# Side-chain variants of an antibody Fv modelled against ElaA

The binder covers a surface of the Pseudomonadota protein ElaA that runs from a glycine-rich loop at the start of one helix, across a second helix bearing histidine, arginine and tyrosine, to an extended stretch with acidic and nonpolar side chains. The light chain (LC) lies mainly over the loop and helices, and the heavy chain (HC) over the extended stretch.

Target sequence: MTDWICKPHTGLTVPELYALLRLRAQVFVVEQQCCYQDLDGQDLQGATRHLLGWRDGQLAAYCRILDPAIRDGEVAIGRVITAPSARGQGLGHALIQQAMAQARLHWPGTPIYLSAQAHLRHYYGQHGFVAVTGEYLEDDIPHIGMRLDESA

Starting design: VH: EVQLVQSGAEVKKPGASVKVSCKASGYTFTDYVMHWVRQAPGQGLEWIGGIYISQDKPKYRQKFQGRVTMTADTSTSTVYMELSSLRSEDTAVYYCARANTDPSSSLSLNVFDVWGQGTLVTVSS VL: DVQVTQSPSSLSASVGDRVTITCRSSQSNYIDNDPNPVSWYLHKPGKAPQLLIYETSDRASGVPDRFSGSGSGTDFTLTISSLQPEDFATYYCMQELYSDYTFGQGTKVEIK

Predicted starting complex, target first:
């Protein structure tokens, strides 16, 4: 059972902030062996929200939901990860559904955007995201911009 | 018609450099990544690197980092691969191959749909 | 680094045979361990490689329907349902992850 918590950055406790940043470093920097500035200055800006999924007292899933005022009038879902020990159980799909629900709740009617690692484009496509950019390098990893198609 | 036409065969001595060209035609050059793949005699295909033409950003296999340089000239729709400090094991046929970045295209991303004819580079003492 | 291992390294078969080539990747996606996509290429001596399958199971334009691909977890399969004389070639799987493109070592298919 996963306990989902979605907080504005101003509502995070220090332990919660540390846990999400630790998980981001574990996955994006250590596991993917990509030396880049994961703390990009956006985590504590505007009305940005952090979605945390807890299992057995441990952070098992996370994503960031950027305030559309920061990102060209679109709600940007990013930093989508699961802890390695929690993979293979559909938790990533649950995380994406929760993120979409939170984006709609807090910014109703606002387009939802995601810069996906290119190898995950089909994974996000299962949730209604469609490609809206060509492939590009971000932090030496291929990405594709995707937007949630609300017309269906 | 989409075509990738490569420069001719090269014979080089160990320690020299080689620069192979790949001229693209029949499509929007900047919508693609141009990759280089080689095959040494009796060996399989080996990816060397690619250049994201619209960003002017190369990415290289770690093994080649420091020895390879990829550049693009958008005015001539040509990609160049230069490999330096050549060794006998660099003897291979070198292919350019494009990968689509435009999701409106008929083919998916990150696949090599069109290949050049290949350029034999021979490194011998 | 992604490691991609093909099996078998070579095989001999007759026209009309069903041929299966397998490809195993060392990695799956970092969100759910779902398969990362694989593509398959055909390569004949003196010719450029040719794309057969992309996105694990989709046939490239002009590729006959006797070629099919599938994948589960880190294991992927290219199947030729009824081998034809023109299918004598070396077959490569390839996977892209983190802007690094890794080919399997190849499988040479020889006609008996």
């Amino acid at each position: 059972m996963t306990d989902w918590i979605c907080k504005p950055h101003t509502g995070l406790t220090v332990p919660e902030l540390y846990a999400l940043l630790r998980l981001r470093a574990q996955v994006f920097v250590v596991e993917q062996q990509c030396c880049y500035q994961d703390l990009d200055g956006q985590d504590l800006q505007g009305a940005t929200r952090h979605l945390l999924g807890w299992r057995d007292g441990q952070l098992a899933a996370y994503c960031r939901i950027l305030d559309p005022a920061i990102r060209d009038g679109e709600v940007a879902i990013g930093r989508v990860i699961t802890a390695p020990s929690a993979r293979g159980q559909g938790l990533g799909h649950a995380l994406i559904q929760q993120a979409m629900a939170q984006a709609r709740l807090h910014w109703p009617g606002t387009p939802i955007y995601l810069s996906a690692q290119a190898h995950l484009r089909h994974y996000y496509g299962q949730h209604g995201f469609v490609a809206v950019t060509g492939e590009y390098l971000e932090d030496d990893i291929p990405h594709i911009g995707m937007r949630l198609d609300e017309s269906a | 018609e989409v075509q990738l036409v490569q420069s001719g065969a090269e014979v080089k001595k160990p320690g020299a450099s080689v620069k192979v060209s790949c001229k693209a035609s029949g499509y929007t050059f900047t919508d693609y990544v141009m990759h280089w793949v080689r095959q040494a005699p009796g060996q399989g295909l080996e990816w060397i690197g690619g250049i994201y033409i619209s960003q002017d950003k190369p990415k290289y296999r770690q093994k080649f980092q420091g020895r390879v340089t990829m550049t693009a000239d958008t005015s001539t729709s040509t990609v160049y691969m230069e490999l330096s400090s050549l060794r006998s094991e660099d003897t291979a046929v070198y292919y350019c191959a494009r990968a689509n970045t435009d999701p409106s295209s008929s083919l998916s991303l990150n696949v090599f749909d069109v290949w050049g004819q290949g350029t034999l580079v021979t490194v011998s003492s | 680094d992604v490691q991609v291992t093909q099996s078998p390294s070579s095989l001999s078969a007759s026209v009309g045979d069903r041929v299966t080539i397998t490809c195993r990747s060392s990695q799956s996606n970092y969100i759910d361990n779902d398969p990362n996509p694989v593509s398959w290429y055909l390569h004949k001596p003196g010719k450029a490689p040719q794309l057969l399958i992309y996105e694990t199971s989709d046939r490239a334009s002009g590729v006959p329907d006797r070629f099919s691909g599938s994948g589960s977890g880190t294991d992927f399969t290219l199947t030729i349902s009824s081998l034809q004389p023109e299918d004598f070639a070396t077959y490569y799987c390839m996977q892209e992850l983190y802007s690094d493109y890794t080919f399997g070592q190849g499988t040479k298919v020889e006609i008996k």

All structures and outcomes here are computed predictions, not laboratory measurements. Numbering is sequential along each chain; binder residues are marked HC or LC, and unmarked residues belong to ElaA. Each variant is made from, and compared with, the baseline, meaning the best design so far.

## 1. LC Y30→P

Introducing LC Y30→P increases predicted affinity for ElaA. The CDR-L1 tyrosine touches a broad patch including V27, F28, Q32, H119 and L120, whereas proline keeps only the H119 contact and a backbone hydrogen bond to R87. Contact area therefore does not explain the gain; proline may instead hold the loop in a suitable shape. The change is carried forward.

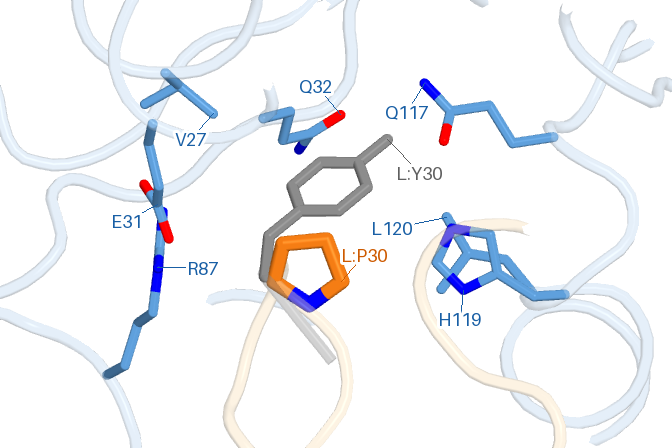
LC Y30→P near Q32, R87, H119 and L120, with the old side chain gray, the new one orange and target residues blue. Throughout, dashed lines are the polar contacts of just the one model drawn; the text follows the consensus of the predictions, so the two can differ.

## 2. HC N110→S

With HC N110→S, modelled association is on par with the baseline. Although this CDR-H3 asparagine hydrogen-bonds to R121 and E135 in the starting model, it has no consistent target contact in the current baseline, and serine makes none either. Asparagine stays.

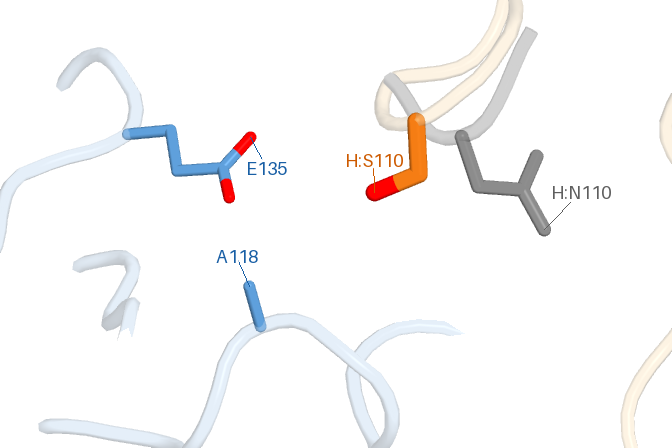
HC N110→S with A118 and E135.

## 3. LC P37→R

If LC P37→R is introduced, the prediction is a severe impairment of binding. The CDR-L1 proline rests against H122. The variant cannot be placed reliably on the target, so its contacts are unknown, but a long, charged side chain may fit poorly where a compact ring sat. Proline is kept.

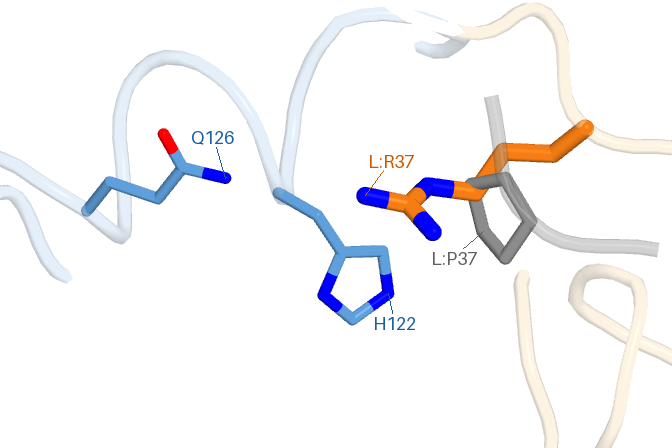
LC P37→R with H122 and Q126.

## 4. LC D32→T

Introducing LC D32→T greatly decreases predicted affinity. The CDR-L1 aspartate hydrogen-bonds to the backbone of G88, G90, L91 and G92, where the glycine-rich loop enters a helix. Such sites expose amide groups that suit a carboxylate, which neutral, branched threonine probably cannot replace. The variant yields no dependable bound model and is set aside.

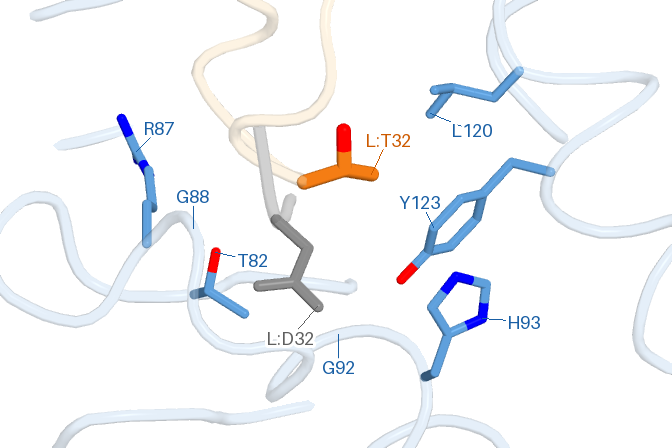
LC D32→T with G88, G92, H93 and Y123.

## 5. HC T101→S

For the binder carrying HC T101→S, computed association is favored over the baseline. Both residues only graze G134 and E135, so the contacts leave the gain unexplained. Removing a methyl group while keeping the hydroxyl might ease the conformation of CDR-H3. Serine joins the baseline.

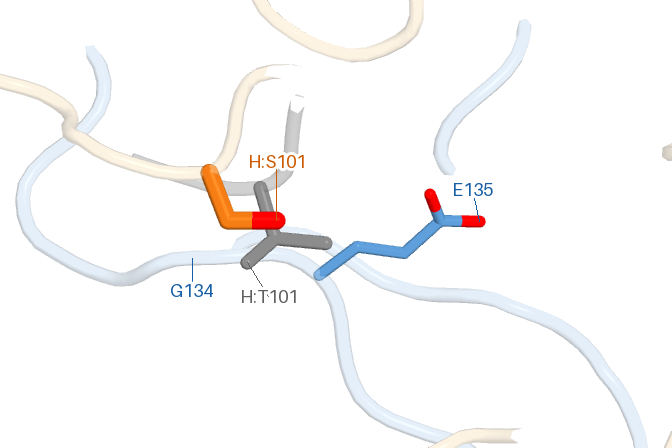
HC T101→S beside G134 and E135.

## 6. HC P103→L

If HC P103→L is introduced, the expected result for binding is essentially no change. Leucine lies against A131, V132 and T133 just as proline does, suggesting that either nonpolar side chain serves this CDR-H3 position. The baseline retains proline.

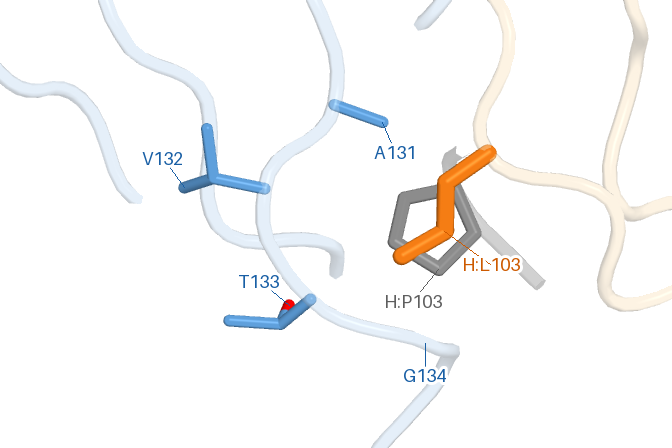
HC P103→L with A131, V132 and T133.

## 7. HC Y52→N

Introducing HC Y52→N sharply lowers predicted affinity. The CDR-H2 tyrosine hydrogen-bonds to E135 and lies against E135, Y136, L137 and P142. Asparagine is also polar but presumably lacks the reach and broad surface this patch requires; its placement on the target is uncertain. Tyrosine stays.

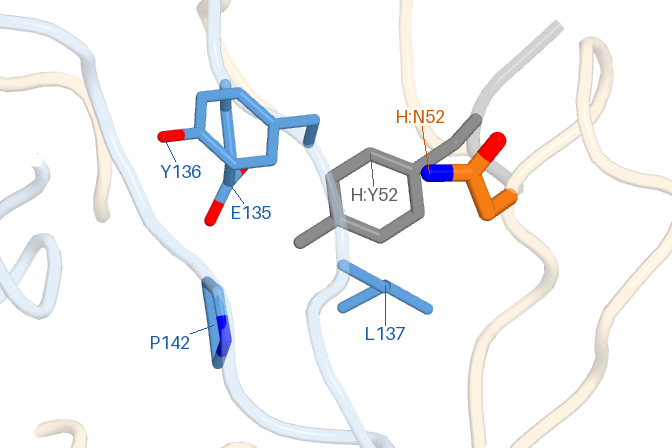
HC Y52→N with E135, Y136, L137 and P142.

## 8. LC E96→L

With LC E96→L, modelled association is more favorable than for the baseline. The CDR-L3 glutamate touches H119 but sits close to the similarly charged E135. Leucine contacts both A118 and H119, and HC N110 gains a hydrogen bond to E135, although HC S108 loses one to R121. Relief of repulsion and added nonpolar contact plausibly both contribute. The change is carried forward.

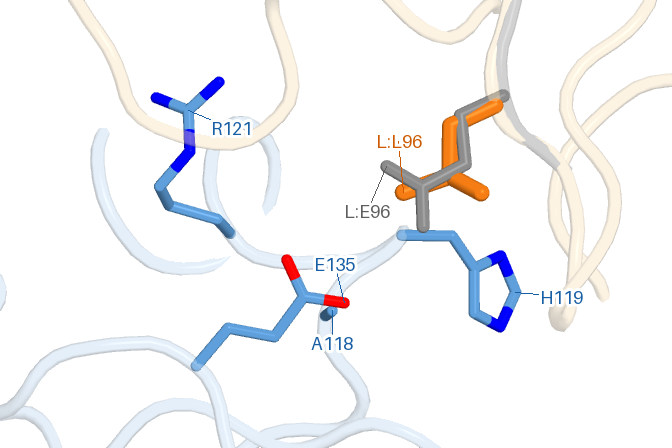
LC E96→L with A118, H119, R121 and E135.

## 9. HC N110→S

If HC N110→S is introduced into this newer baseline, predicted binding is about the same. Asparagine now hydrogen-bonds to R121 and E135, while serine reaches only E135. The backbone bond from HC L109 to R121 also disappears, suggesting that these bonds to R121 are dispensable. The change is not adopted.

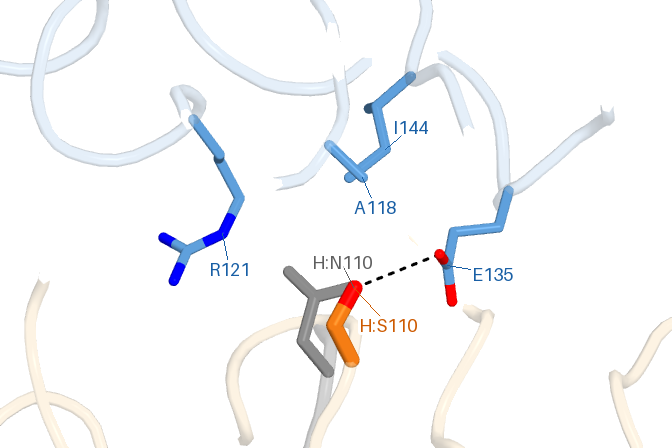
HC N110→S with A118, R121, E135 and I144.

## 10. LC P37→Y

Introducing LC P37→Y greatly reduces computed affinity. Tyrosine keeps the H122 contact and adds a hydrogen bond to it, but other contacts lapse, including that between LC N29 and L120. Since arginine also fares badly here, the position probably needs proline's small size or its backbone constraint. Proline remains.

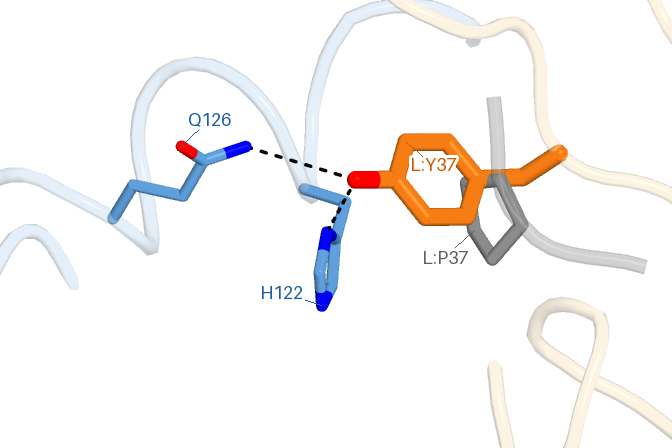
LC P37→Y with H122 and Q126.

## 11. HC K59→Y

For the binder carrying HC K59→Y, predicted association is disfavored relative to the baseline. The CDR-H2 lysine hydrogen-bonds to the backbone of D140, whereas tyrosine merely leans against that residue. New bonds elsewhere, including one from LC S99 to the same backbone, apparently do not compensate. A flexible, positive donor may better suit this acidic loop, and lysine is kept.

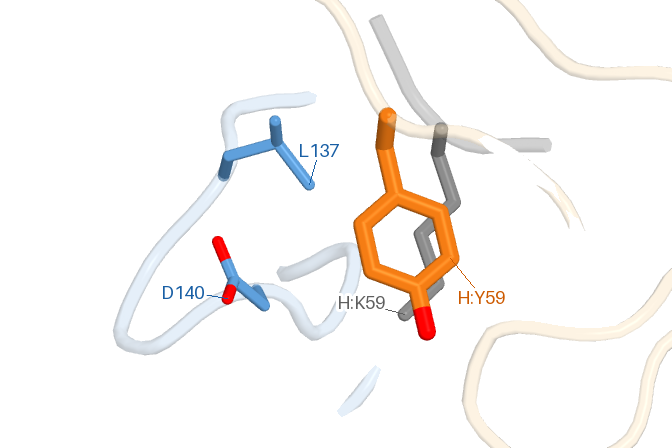
HC K59→Y with L137 and D140.

## 12. LC I31→E

If LC I31→E is introduced, the computed verdict for binding is impairment. The CDR-L1 isoleucine nestles among V80, L120 and Y123, with its backbone bonded to T82. Glutamate retains only the Y123 contact, probably because a charge is poorly accommodated in this nonpolar patch. Isoleucine stays.

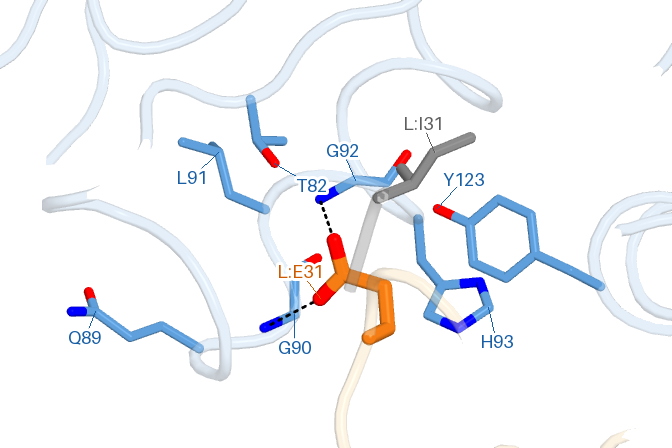
LC I31→E with T82, G92 and Y123, the old binder superimposed on the new pose.

## 13. LC D34→T

Introducing LC D34→T decreases predicted affinity. The CDR-L1 aspartate hydrogen-bonds to H93 and touches both H93 and Y123; threonine meets only Y123. Losing the pairing of carboxylate and histidine is a likely cause. The baseline is unchanged.

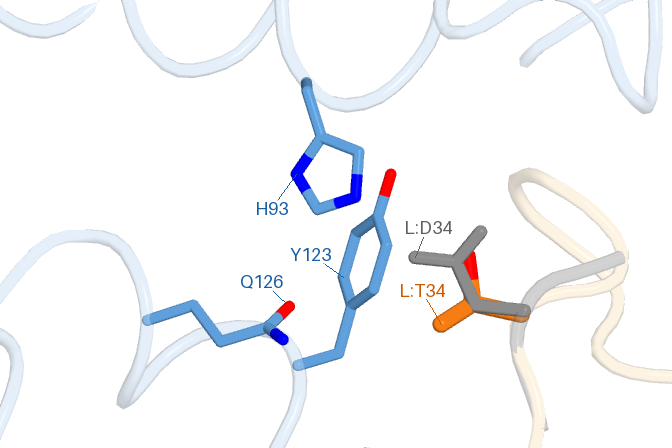
LC D34→T with H93, Y123 and Q126.

## 14. HC V33→R

With HC V33→R, modelled association is strongly disfavored relative to the baseline. The CDR-H1 valine scarcely reaches E135, while arginine forms a salt bridge with it. Hydrogen bonds from LC E55 to H122 and from HC L109 to R121 are lost, however, suggesting that the added bulk disturbs the surrounding interface more than the charge pair helps. Valine is retained.

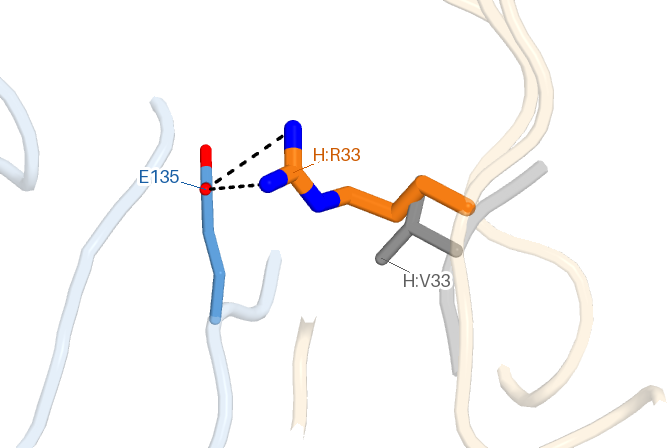
HC V33→R beside E135.

## Overall best design and target preferences

The best design carries LC Y30→P + HC T101→S + LC E96→L. It is predicted to bind far better than the starting design, and its interface is modelled with confidence.

Final design: VH: EVQLVQSGAEVKKPGASVKVSCKASGYTFTDYVMHWVRQAPGQGLEWIGGIYISQDKPKYRQKFQGRVTMTADTSTSTVYMELSSLRSEDTAVYYCARANSDPSSSLSLNVFDVWGQGTLVTVSS VL: DVQVTQSPSSLSASVGDRVTITCRSSQSNPIDNDPNPVSWYLHKPGKAPQLLIYETSDRASGVPDRFSGSGSGTDFTLTISSLQPEDFATYYCMQLLYSDYTFGQGTKVEIK

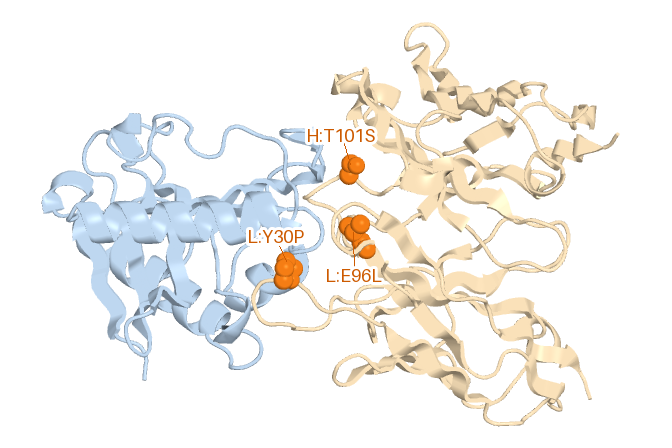
The final complex, with ElaA pale blue, the binder pale orange and side chains that differ from the start shown as orange spheres.

On the light chain, the predictions favor aspartate at LC 32 for the backbone of the glycine-rich loop, a nonpolar side chain at LC 31 among V80, L120 and Y123, and aspartate at LC 34 for H93. Proline is preferred over the larger residues tried at LC 30 and LC 37, and leucine over glutamate at LC 96.

On the heavy chain, they favor tyrosine at HC 52 across E135 to L137, lysine at HC 59 for the D140 backbone, and small residues near E135, namely valine at HC 33 and serine at HC 101. HC 103 tolerates leucine, and HC 110 tolerates serine.

The predictions argue against placing charge in the nonpolar patch, setting an acid beside E135, or giving up the LC D32 and HC Y52 anchors. They also disfavor bulky residues at LC 37 and HC 33, even when these add a hydrogen bond or salt bridge.